# Antibody substitutions at the surface of a DUF3067 protein

The target is a DUF3067 domain-containing protein from Cyanobacteriota.

Target sequence: MTGQELRQMLIDKWGHSYDVQLRRSQGKIFLQVMWKYLEQASFPMTEDEYQAHLDTIANYLHALGGTMQVQTFITQTRDRPRLGKAVSIPLDLGERASEWIL

Starting antibody Fv, with each chain numbered sequentially: VH: EVQLVQSGAEVKKPGSSVKVSCKASGGTFRNYIYSWVRQAPGQGLEWMGVIDPFYGDTNYAQKFQGRVTITADESTSTAYMELSSLRSEDTAVYYCARSRDIFFNFLSWGQGTLVTVSS VL: NFMLTQPHSVSESPGKTVTISCTRSSGSISVFNAQWYQQRPGSAPTTVIYESTQRASGVPDRFSGSIDSSSNSASLTISGLKTEDEADYYCQSSDIIKGYAVFGGGTKLTVL

The predicted pose of the binder on its target:
Amino acid sequence: MTGQELRQMLIDKWGHSYDVQLRRSQGKIFLQVMWKYLEQASFPMTEDEYQAHLDTIANYLHALGGTMQVQTFITQTRDRPRLGKAVSIPLDLGERASEWIL
Amino acid sequence: EVQLVQSGAEVKKPGSSVKVSCKASGGTFRNYIYSWVRQAPGQGLEWMGVIDPFYGDTNYAQKFQGRVTITADESTSTAYMELSSLRSEDTAVYYCARSRDIFFNFLSWGQGTLVTVSS
Amino acid sequence: NFMLTQPHSVSESPGKTVTISCTRSSGSISVFNAQWYQQRPGSAPTTVIYESTQRASGVPDRFSGSIDSSSNSASLTISGLKTEDEADYYCQSSDIIKGYAVFGGGTKLTVL
């Protein structure tokens, strides 16, 4: 999955190019879909910066084996990003993440 | 425009504690995670720990585990770092830095707070 | 935990190109990424490169970041070197699984 494919998935699901972040809590990693999005006038990134960020996130998901988990979760969820309330996608990265010692 | 403004310089005695504040302006406080980084005179940068205000979760460098406490107050958009059992080797400039996620891209830095530990 | 190793100092003449290396001792730097910070005496650090290759806002395009997977290293390259580039440069990387950051020891750049 490329960053552009991730962007399109967000648009198809929720109608906007939503901001995404990787967060950690209690030893677990989450992909958060934030309530702010590129098409807002107040959004703090340019389109090029946003696309580069999504490319980076997509590369991490691929490298860590999280791509299918994100795709499945977004397809199945009935939640959507709302002011003050991100959609938090849990990622199970344990075994694969620990194997990248090289 | 994002600014991180820290509390003023402090002089402390060995064995005491210090609490440094970092007030964030610009953006939504819980959209970021806040790290504390110190620099002893003539030395390099040393990461101390982080708080994620969204989850209330902290993580500390092993060297500081048990002596450092990082907190956040969303109502004032302020992160805090408290270091206890101070020693002369804790004399340093303490920075807060913020990033959007766990890759620690520190795009915003506070101005630094000098803490001097001397008898 | 991992370490980041930088040369202690580098020097070069104005107008030339300098490269500062940063080698990660364990875990893939291409997965975990690297950042670069500039620090002038008496000042807070400022961000030059984030996400291994992206220039921070306001940073001239003569600054560039790169990754070499075979040596597990990041590089900061400064072309068209200016006297104002004289500073300490720190690389930084993270362990996103364990949730911590590590800085390199820093490199003093002298512009002669």

All structures and outcomes here come from computation, and none reflects a measured affinity.

## The heavy-chain CDR-H2 loop

Round 1 makes the substitution heavy Asn59→Tyr, which is predicted to be neutral. Both side chains only graze target Arg24, so the larger ring finds little to rest against. Contacts shift elsewhere: heavy Asp57 gains a hydrogen bond to target Ser25, for example, while light Asn33 loses one to target Tyr60. The starting design remains the current lead.

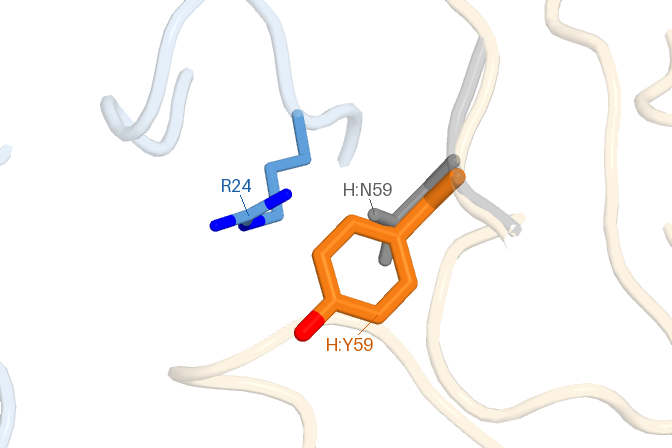
Heavy Asn59→Tyr is shown near target Arg24, with the old side chain in gray, the new one in orange and the target in blue. Dashes in these pictures mark polar contacts in a single prediction; the discussion ignores those that don't recur across predictions.

In round 2, heavy Phe54→Leu scores level with the current lead. Phenylalanine lies against target Gln32, and leucine takes over the same contact. A smaller aliphatic group apparently serves as well as the ring for this packing. Phe54 is retained.

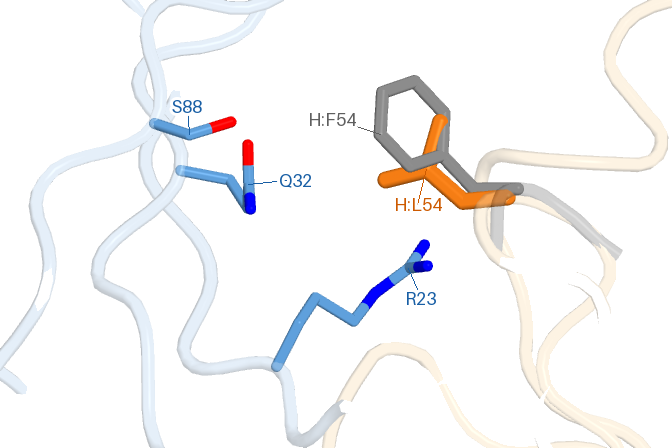
Heavy Phe54→Leu is shown with target Arg23, Gln32 and Ser88.

Round 3 tests heavy Asp57→Lys, and the variant is a far poorer predicted binder. The aspartate sits against target Ser25 and hydrogen-bonds to the backbone of target Gln26. The lysine variant cannot be placed reliably on the target, so its contacts are unknown. A long, positive side chain is plausibly a bad replacement for a short hydrogen-bond acceptor, especially near target Arg24. The substitution is dropped.

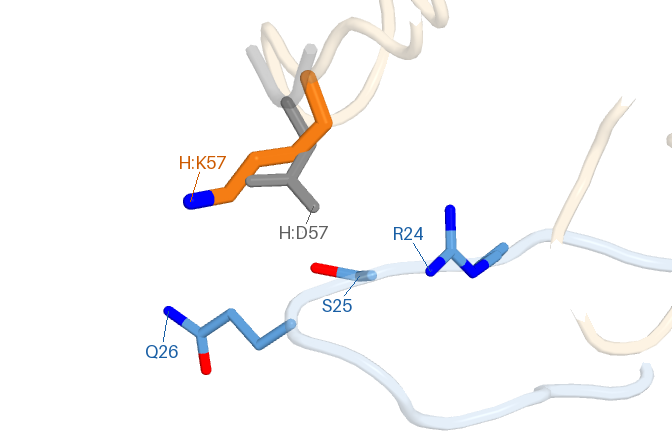
Heavy Asp57→Lys is shown beside target Arg24, Ser25 and Gln26.

Round 4 combines heavy Asp57→Trp/light Gln54→Tyr and scores far below the current lead. Again the model gives no trustworthy arrangement of the complex. Light Gln54, in CDR-L2, has only a glancing contact with target Ala52 to lose, whereas heavy Asp57 holds target Ser25 and Gln26. The bulky tryptophan is therefore the likelier cause, although the pair does not separate the two effects. Neither is kept.

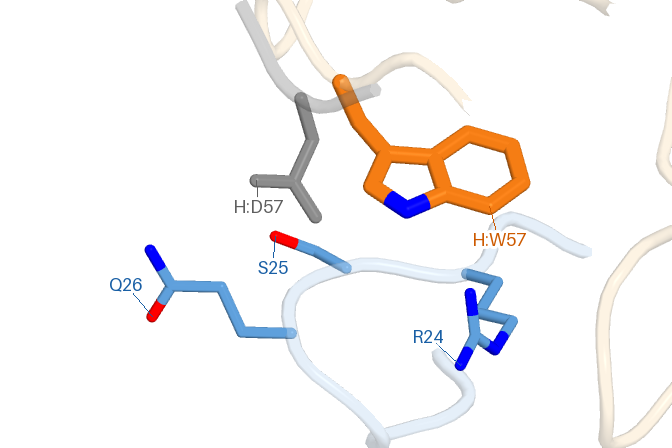
Heavy Asp57→Trp is shown beside target Arg24, Ser25 and Gln26.

## Around the target strand bearing Arg23 and Arg24

In round 5, heavy Asp52→Glu/light Ser28→Gly is predicted to be deleterious. Heavy Asp52, in CDR-H2, forms a salt bridge with target Arg23, and glutamate preserves it. However, the backbone hydrogen bonds from heavy Arg30 to target Arg23 and from heavy Asn31 to target Gln21 disappear, as does the packing of heavy Phe54 on target Gln32. Light residue 28, in CDR-L1, only skims the target's C-terminal end in either form.

Glutamate's extra methylene may push the neighboring loops out of register, but a contribution from the more flexible glycine cannot be excluded. Both substitutions are set aside.

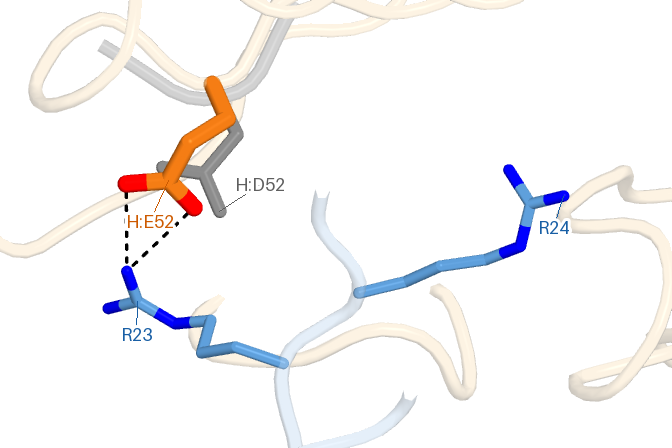
Heavy Asp52→Glu is shown with target Arg23 and Arg24.

Round 6 introduces light Gly99→Gln in CDR-L3, with no appreciable change in predicted binding. Glycine hardly reaches target Arg24, while glutamine packs against it. Meanwhile the backbone of light Lys98 loses its hydrogen bond to that arginine. The gain and loss may cancel, and Gly99 stays.

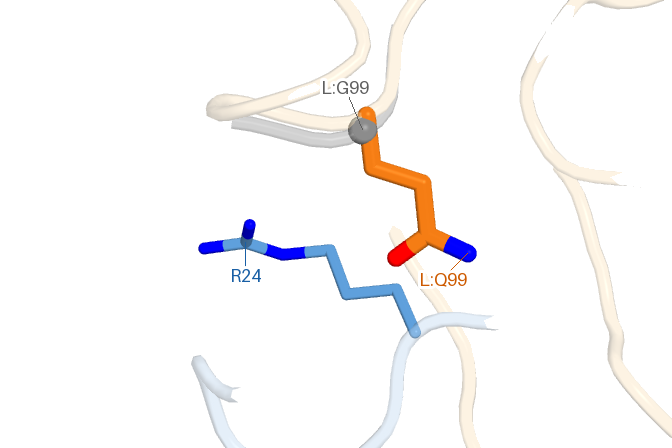
Light Gly99→Gln is shown next to target Arg24.

Heavy Arg100→Glu, in round 7, gives a much poorer predicted binder. This CDR-H3 arginine forms a salt bridge with target Asp19, whereas glutamate merely brushes target Gln21 and Arg23. Heavy Asn31, Ile33 and Phe54 also lose contacts with target Gln21, Arg23 and Gln32, respectively. A charge reversal both removes an attraction and introduces a repulsion, and a carboxylate facing target Asp19 could account for this wider disturbance. The current lead keeps its arginine.

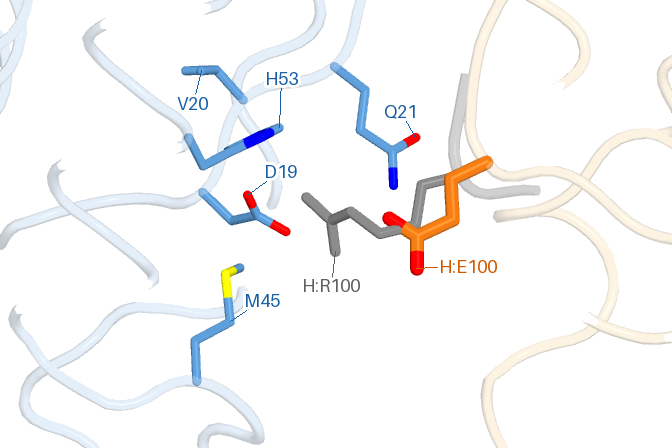
Heavy Arg100→Glu is shown among target Asp19, Val20, Gln21, Met45 and His53.

Round 8 places light Ile96→Arg in CDR-L3, and the result scores below the current lead. Isoleucine lies loosely near target Arg24, Ile29 and Leu64, while arginine reaches across to target Tyr60. New contacts appear, including a salt bridge between heavy Asp57 and target Arg24. Yet heavy Ile102 loses its packing on target Arg23 and Ile29, and heavy Phe103 leaves target Tyr60. The charged side chain seems to disrupt a largely hydrophobic patch at a cost the new contacts do not repay, and it is not kept.

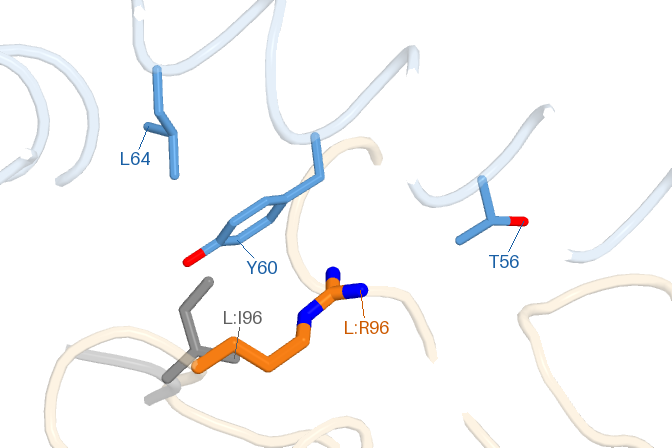
Light Ile96→Arg is shown with target Thr56, Tyr60 and Leu64.

## The CDR-H1 and CDR-H2 edge

Round 9 makes heavy Arg30→Ser in CDR-H1, and the prediction is neutral. Both residues hydrogen-bond to target Arg23 through their own backbone, which probably explains why such different side chains are tolerated. Elsewhere, heavy Asp101 and Phe103 lose packing on target Leu22, while the light chain gains some on target Ile29 and Trp100. The current lead is unchanged.

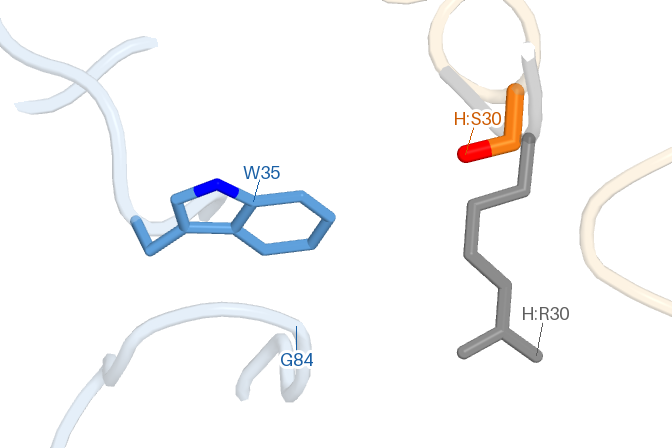
Heavy Arg30→Ser is shown near target Trp35 and Gly84.

In round 10, heavy Phe54→Tyr yields a better predicted binder. Where phenylalanine rests on target Gln32, tyrosine packs against target Ala86 and hydrogen-bonds to its backbone. The adjacent heavy Tyr55 also gains contact with target Arg23. Since leucine makes no difference at position 54, the benefit most likely comes from the added hydroxyl, which can reach a polar backbone group in the target loop. This variant becomes the current lead.

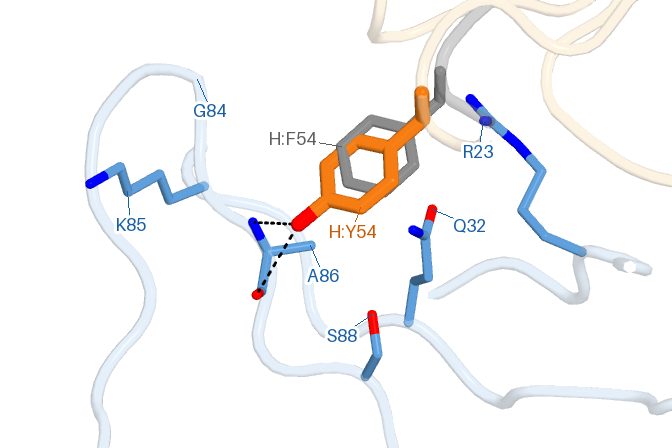
Heavy Phe54→Tyr is shown with target Arg23, Gln32, Gly84, Lys85, Ala86 and Ser88.

Round 11 tries heavy Asp57→Tyr, which is predicted to be strongly deleterious. In the current lead, aspartate hydrogen-bonds to target Ser25 and the backbone of Gln26. Tyrosine gives up those bonds for one to target Arg24, and packs on Arg24 and Ser25. The backbone hydrogen bonds from heavy Arg30 to target Arg23 and from light Lys98 to target Arg24 are also lost.

Variants with lysine, tryptophan and tyrosine here all score far lower, suggesting that the site needs aspartate's small size, its charge or both. Asp57 stays.

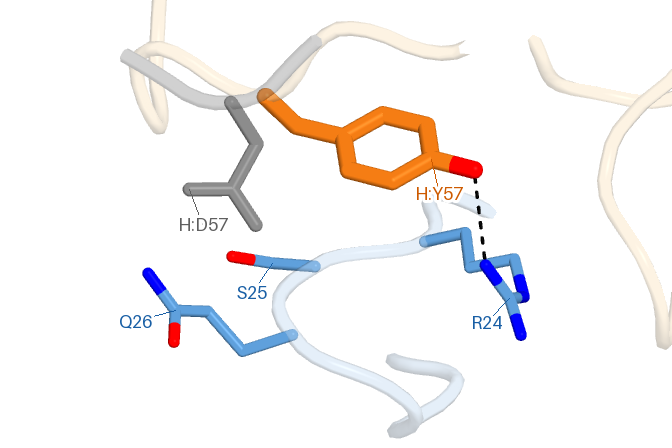
Heavy Asp57→Tyr is shown beside target Arg24, Ser25 and Gln26.

## CDR-H3 and the light-chain loops

Round 12 pairs heavy Phe103→Ile/light Glu51→Asn and scores above the current lead. Heavy Phe103 packs against target Leu22 and Tyr60, and the smaller isoleucine keeps only the Tyr60 contact. Light Glu51, in CDR-L2, by now only grazes His53 and Thr56 on the target helix, and asparagine is similarly loose beside Thr56. Light Ile97 gains packing on target Leu64, although heavy Arg30 and light Lys98 lose their backbone hydrogen bonds to target Arg23 and Arg24.

Smaller side chains may let the antibody settle more comfortably against the helix, but the contacts do not clearly explain the gain, and neither substitution can be credited alone. Both are carried forward.

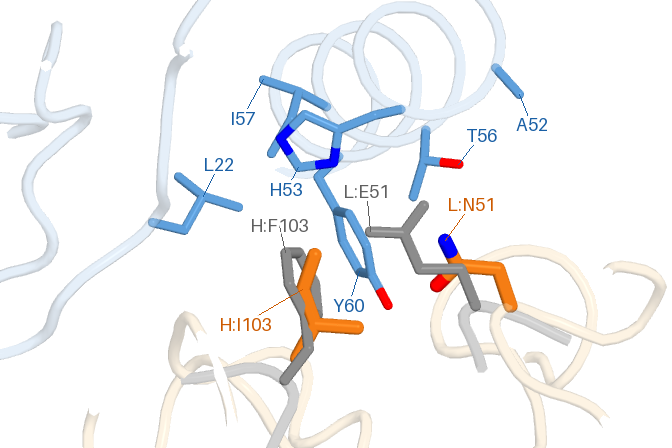
Heavy Phe103→Ile/light Glu51→Asn is shown with target Leu22, Ala52, His53, Thr56, Ile57 and Tyr60.

With light Lys98→Leu, round 13 scores about the same as the current lead. Lysine and leucine each make only marginal contact with target Arg24. Neither a positive charge nor a hydrophobic group seems to matter at this edge of CDR-L3, and the lysine remains.

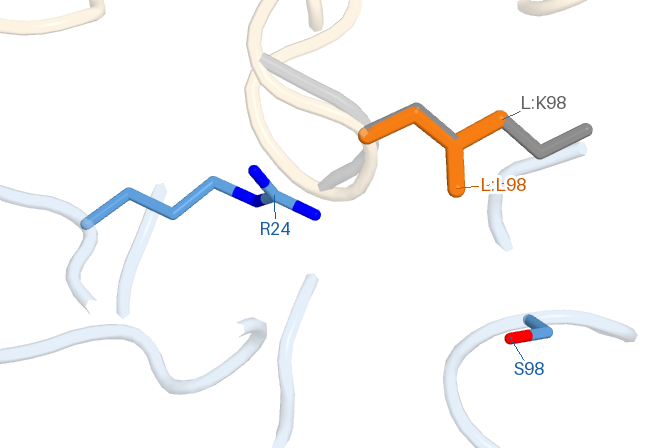
Light Lys98→Leu is shown near target Arg24 and Ser98.

Round 14 tests heavy Arg100→Gln, which is predicted to be neutral. Glutamine keeps the backbone hydrogen bond to target Arg23 but cannot form the salt bridge with target Asp19. Heavy Tyr55 and Ile102 also lose packing on target Arg23 and Ile29, respectively. The salt bridge thus appears dispensable in this background. The large penalty for glutamate in round 7 probably owes more to the added negative charge than to the missing positive one. Arg100 is retained.

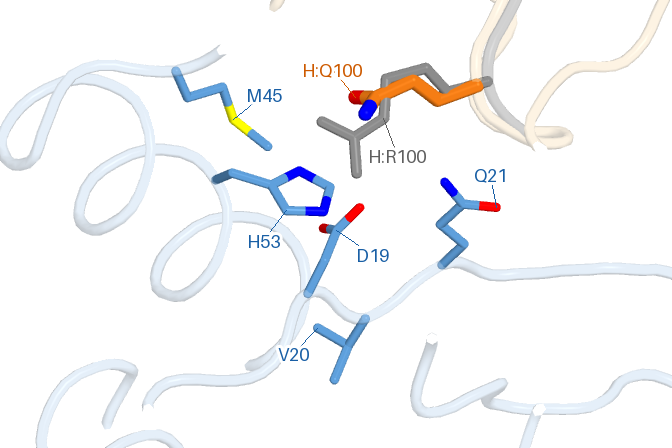
Heavy Arg100→Gln is shown among target Asp19, Val20, Gln21, Met45 and His53.

## CDR-H2 against the target sheet

In round 15, heavy Tyr55→Phe is predicted to be beneficial. Tyrosine lies across target Arg23, Ser25, Phe30 and Gln32, and hydrogen-bonds to target Gln32 and Ser88. Phenylalanine keeps this packing without the hydrogen bonds, while heavy Ile102 and light Phe32 lose contact with target Ile29 and Ile101, respectively.

No new contact accounts for the improvement. One possibility is that the hydroxyl's bonds do not repay the cost of taking it out of water. The Phe55 variant becomes the current lead.

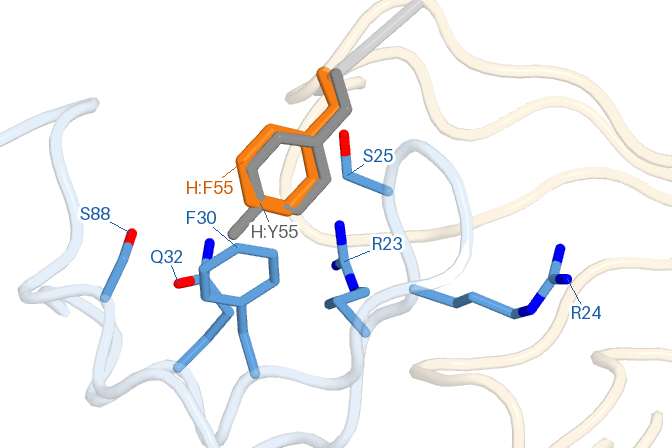
Heavy Tyr55→Phe is shown with target Arg23, Arg24, Ser25, Phe30, Gln32 and Ser88.

Round 16 makes heavy Phe55→Ser and scores on a par with the current lead. Serine gives up the ring's broad packing and only skims target Arg24 and Ser25. Hydrogen bonds from heavy Asp57 to target Ser25 and from the light Ile97 backbone to target Arg24 also go. New packing of heavy Tyr54 on target Gln32 and light Ile96 on target Leu64 may compensate. The ring appears less necessary than its contacts suggest, but serine offers no advantage and Phe55 stays.

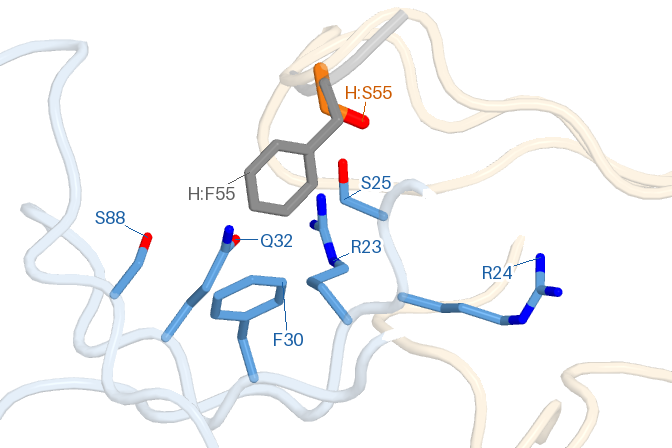
Heavy Phe55→Ser is shown with target Arg23, Arg24, Ser25, Phe30, Gln32 and Ser88.

## The whole interface

The best design of the series carries heavy Phe54→Tyr/heavy Tyr55→Phe/heavy Phe103→Ile/light Glu51→Asn. It is a far better predicted binder than the start, and its interface is modelled with confidence.

Final sequence: VH: EVQLVQSGAEVKKPGSSVKVSCKASGGTFRNYIYSWVRQAPGQGLEWMGVIDPYFGDTNYAQKFQGRVTITADESTSTAYMELSSLRSEDTAVYYCARSRDIIFNFLSWGQGTLVTVSS VL: NFMLTQPHSVSESPGKTVTISCTRSSGSISVFNAQWYQQRPGSAPTTVIYNSTQRASGVPDRFSGSIDSSSNSASLTISGLKTEDEADYYCQSSDIIKGYAVFGGGTKLTVL

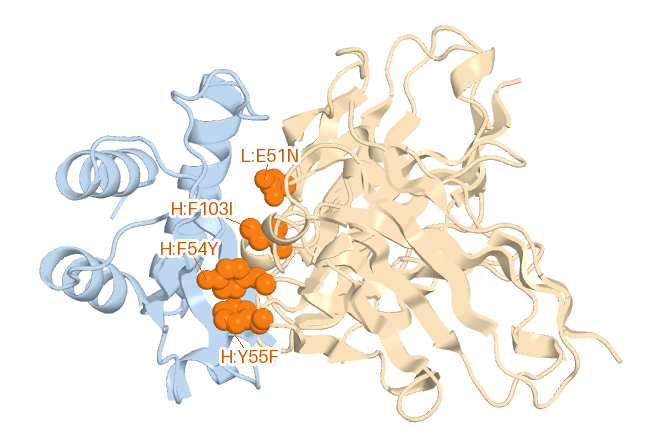
The final complex is shown with the target in pale blue, the antibody in pale orange and the side chains that differ from the start as orange spheres.

The predictions favor a binder that grips the target strand from Gln21 to Ser25. Heavy Ile102 pairs backbone to backbone with target Leu22, while heavy Asn31, heavy Asp101 and light Ile97 add hydrogen bonds along the strand, though none of these positions is varied here. Short acidic side chains suit heavy 57, beside target Ser25 and Gln26, and probably heavy 52, opposite target Arg23.

Around this core, the predictions favor tyrosine at heavy 54, where it reaches the backbone of target Ala86, and phenylalanine over tyrosine at heavy 55, where serine also serves. Along the target helix, they favor isoleucine at heavy 103 together with asparagine at light 51, with hydrophobic residues at light 96 and 97 covering target Tyr60 and Leu64. Heavy 30 and 59 and light 98 and 99 tolerate the substitutions tried, and heavy 100 accepts arginine or glutamine.

The changes to avoid, as computed, are a bulky or positive residue at heavy 57, a negative charge at heavy 100 near target Asp19, and arginine at light 96.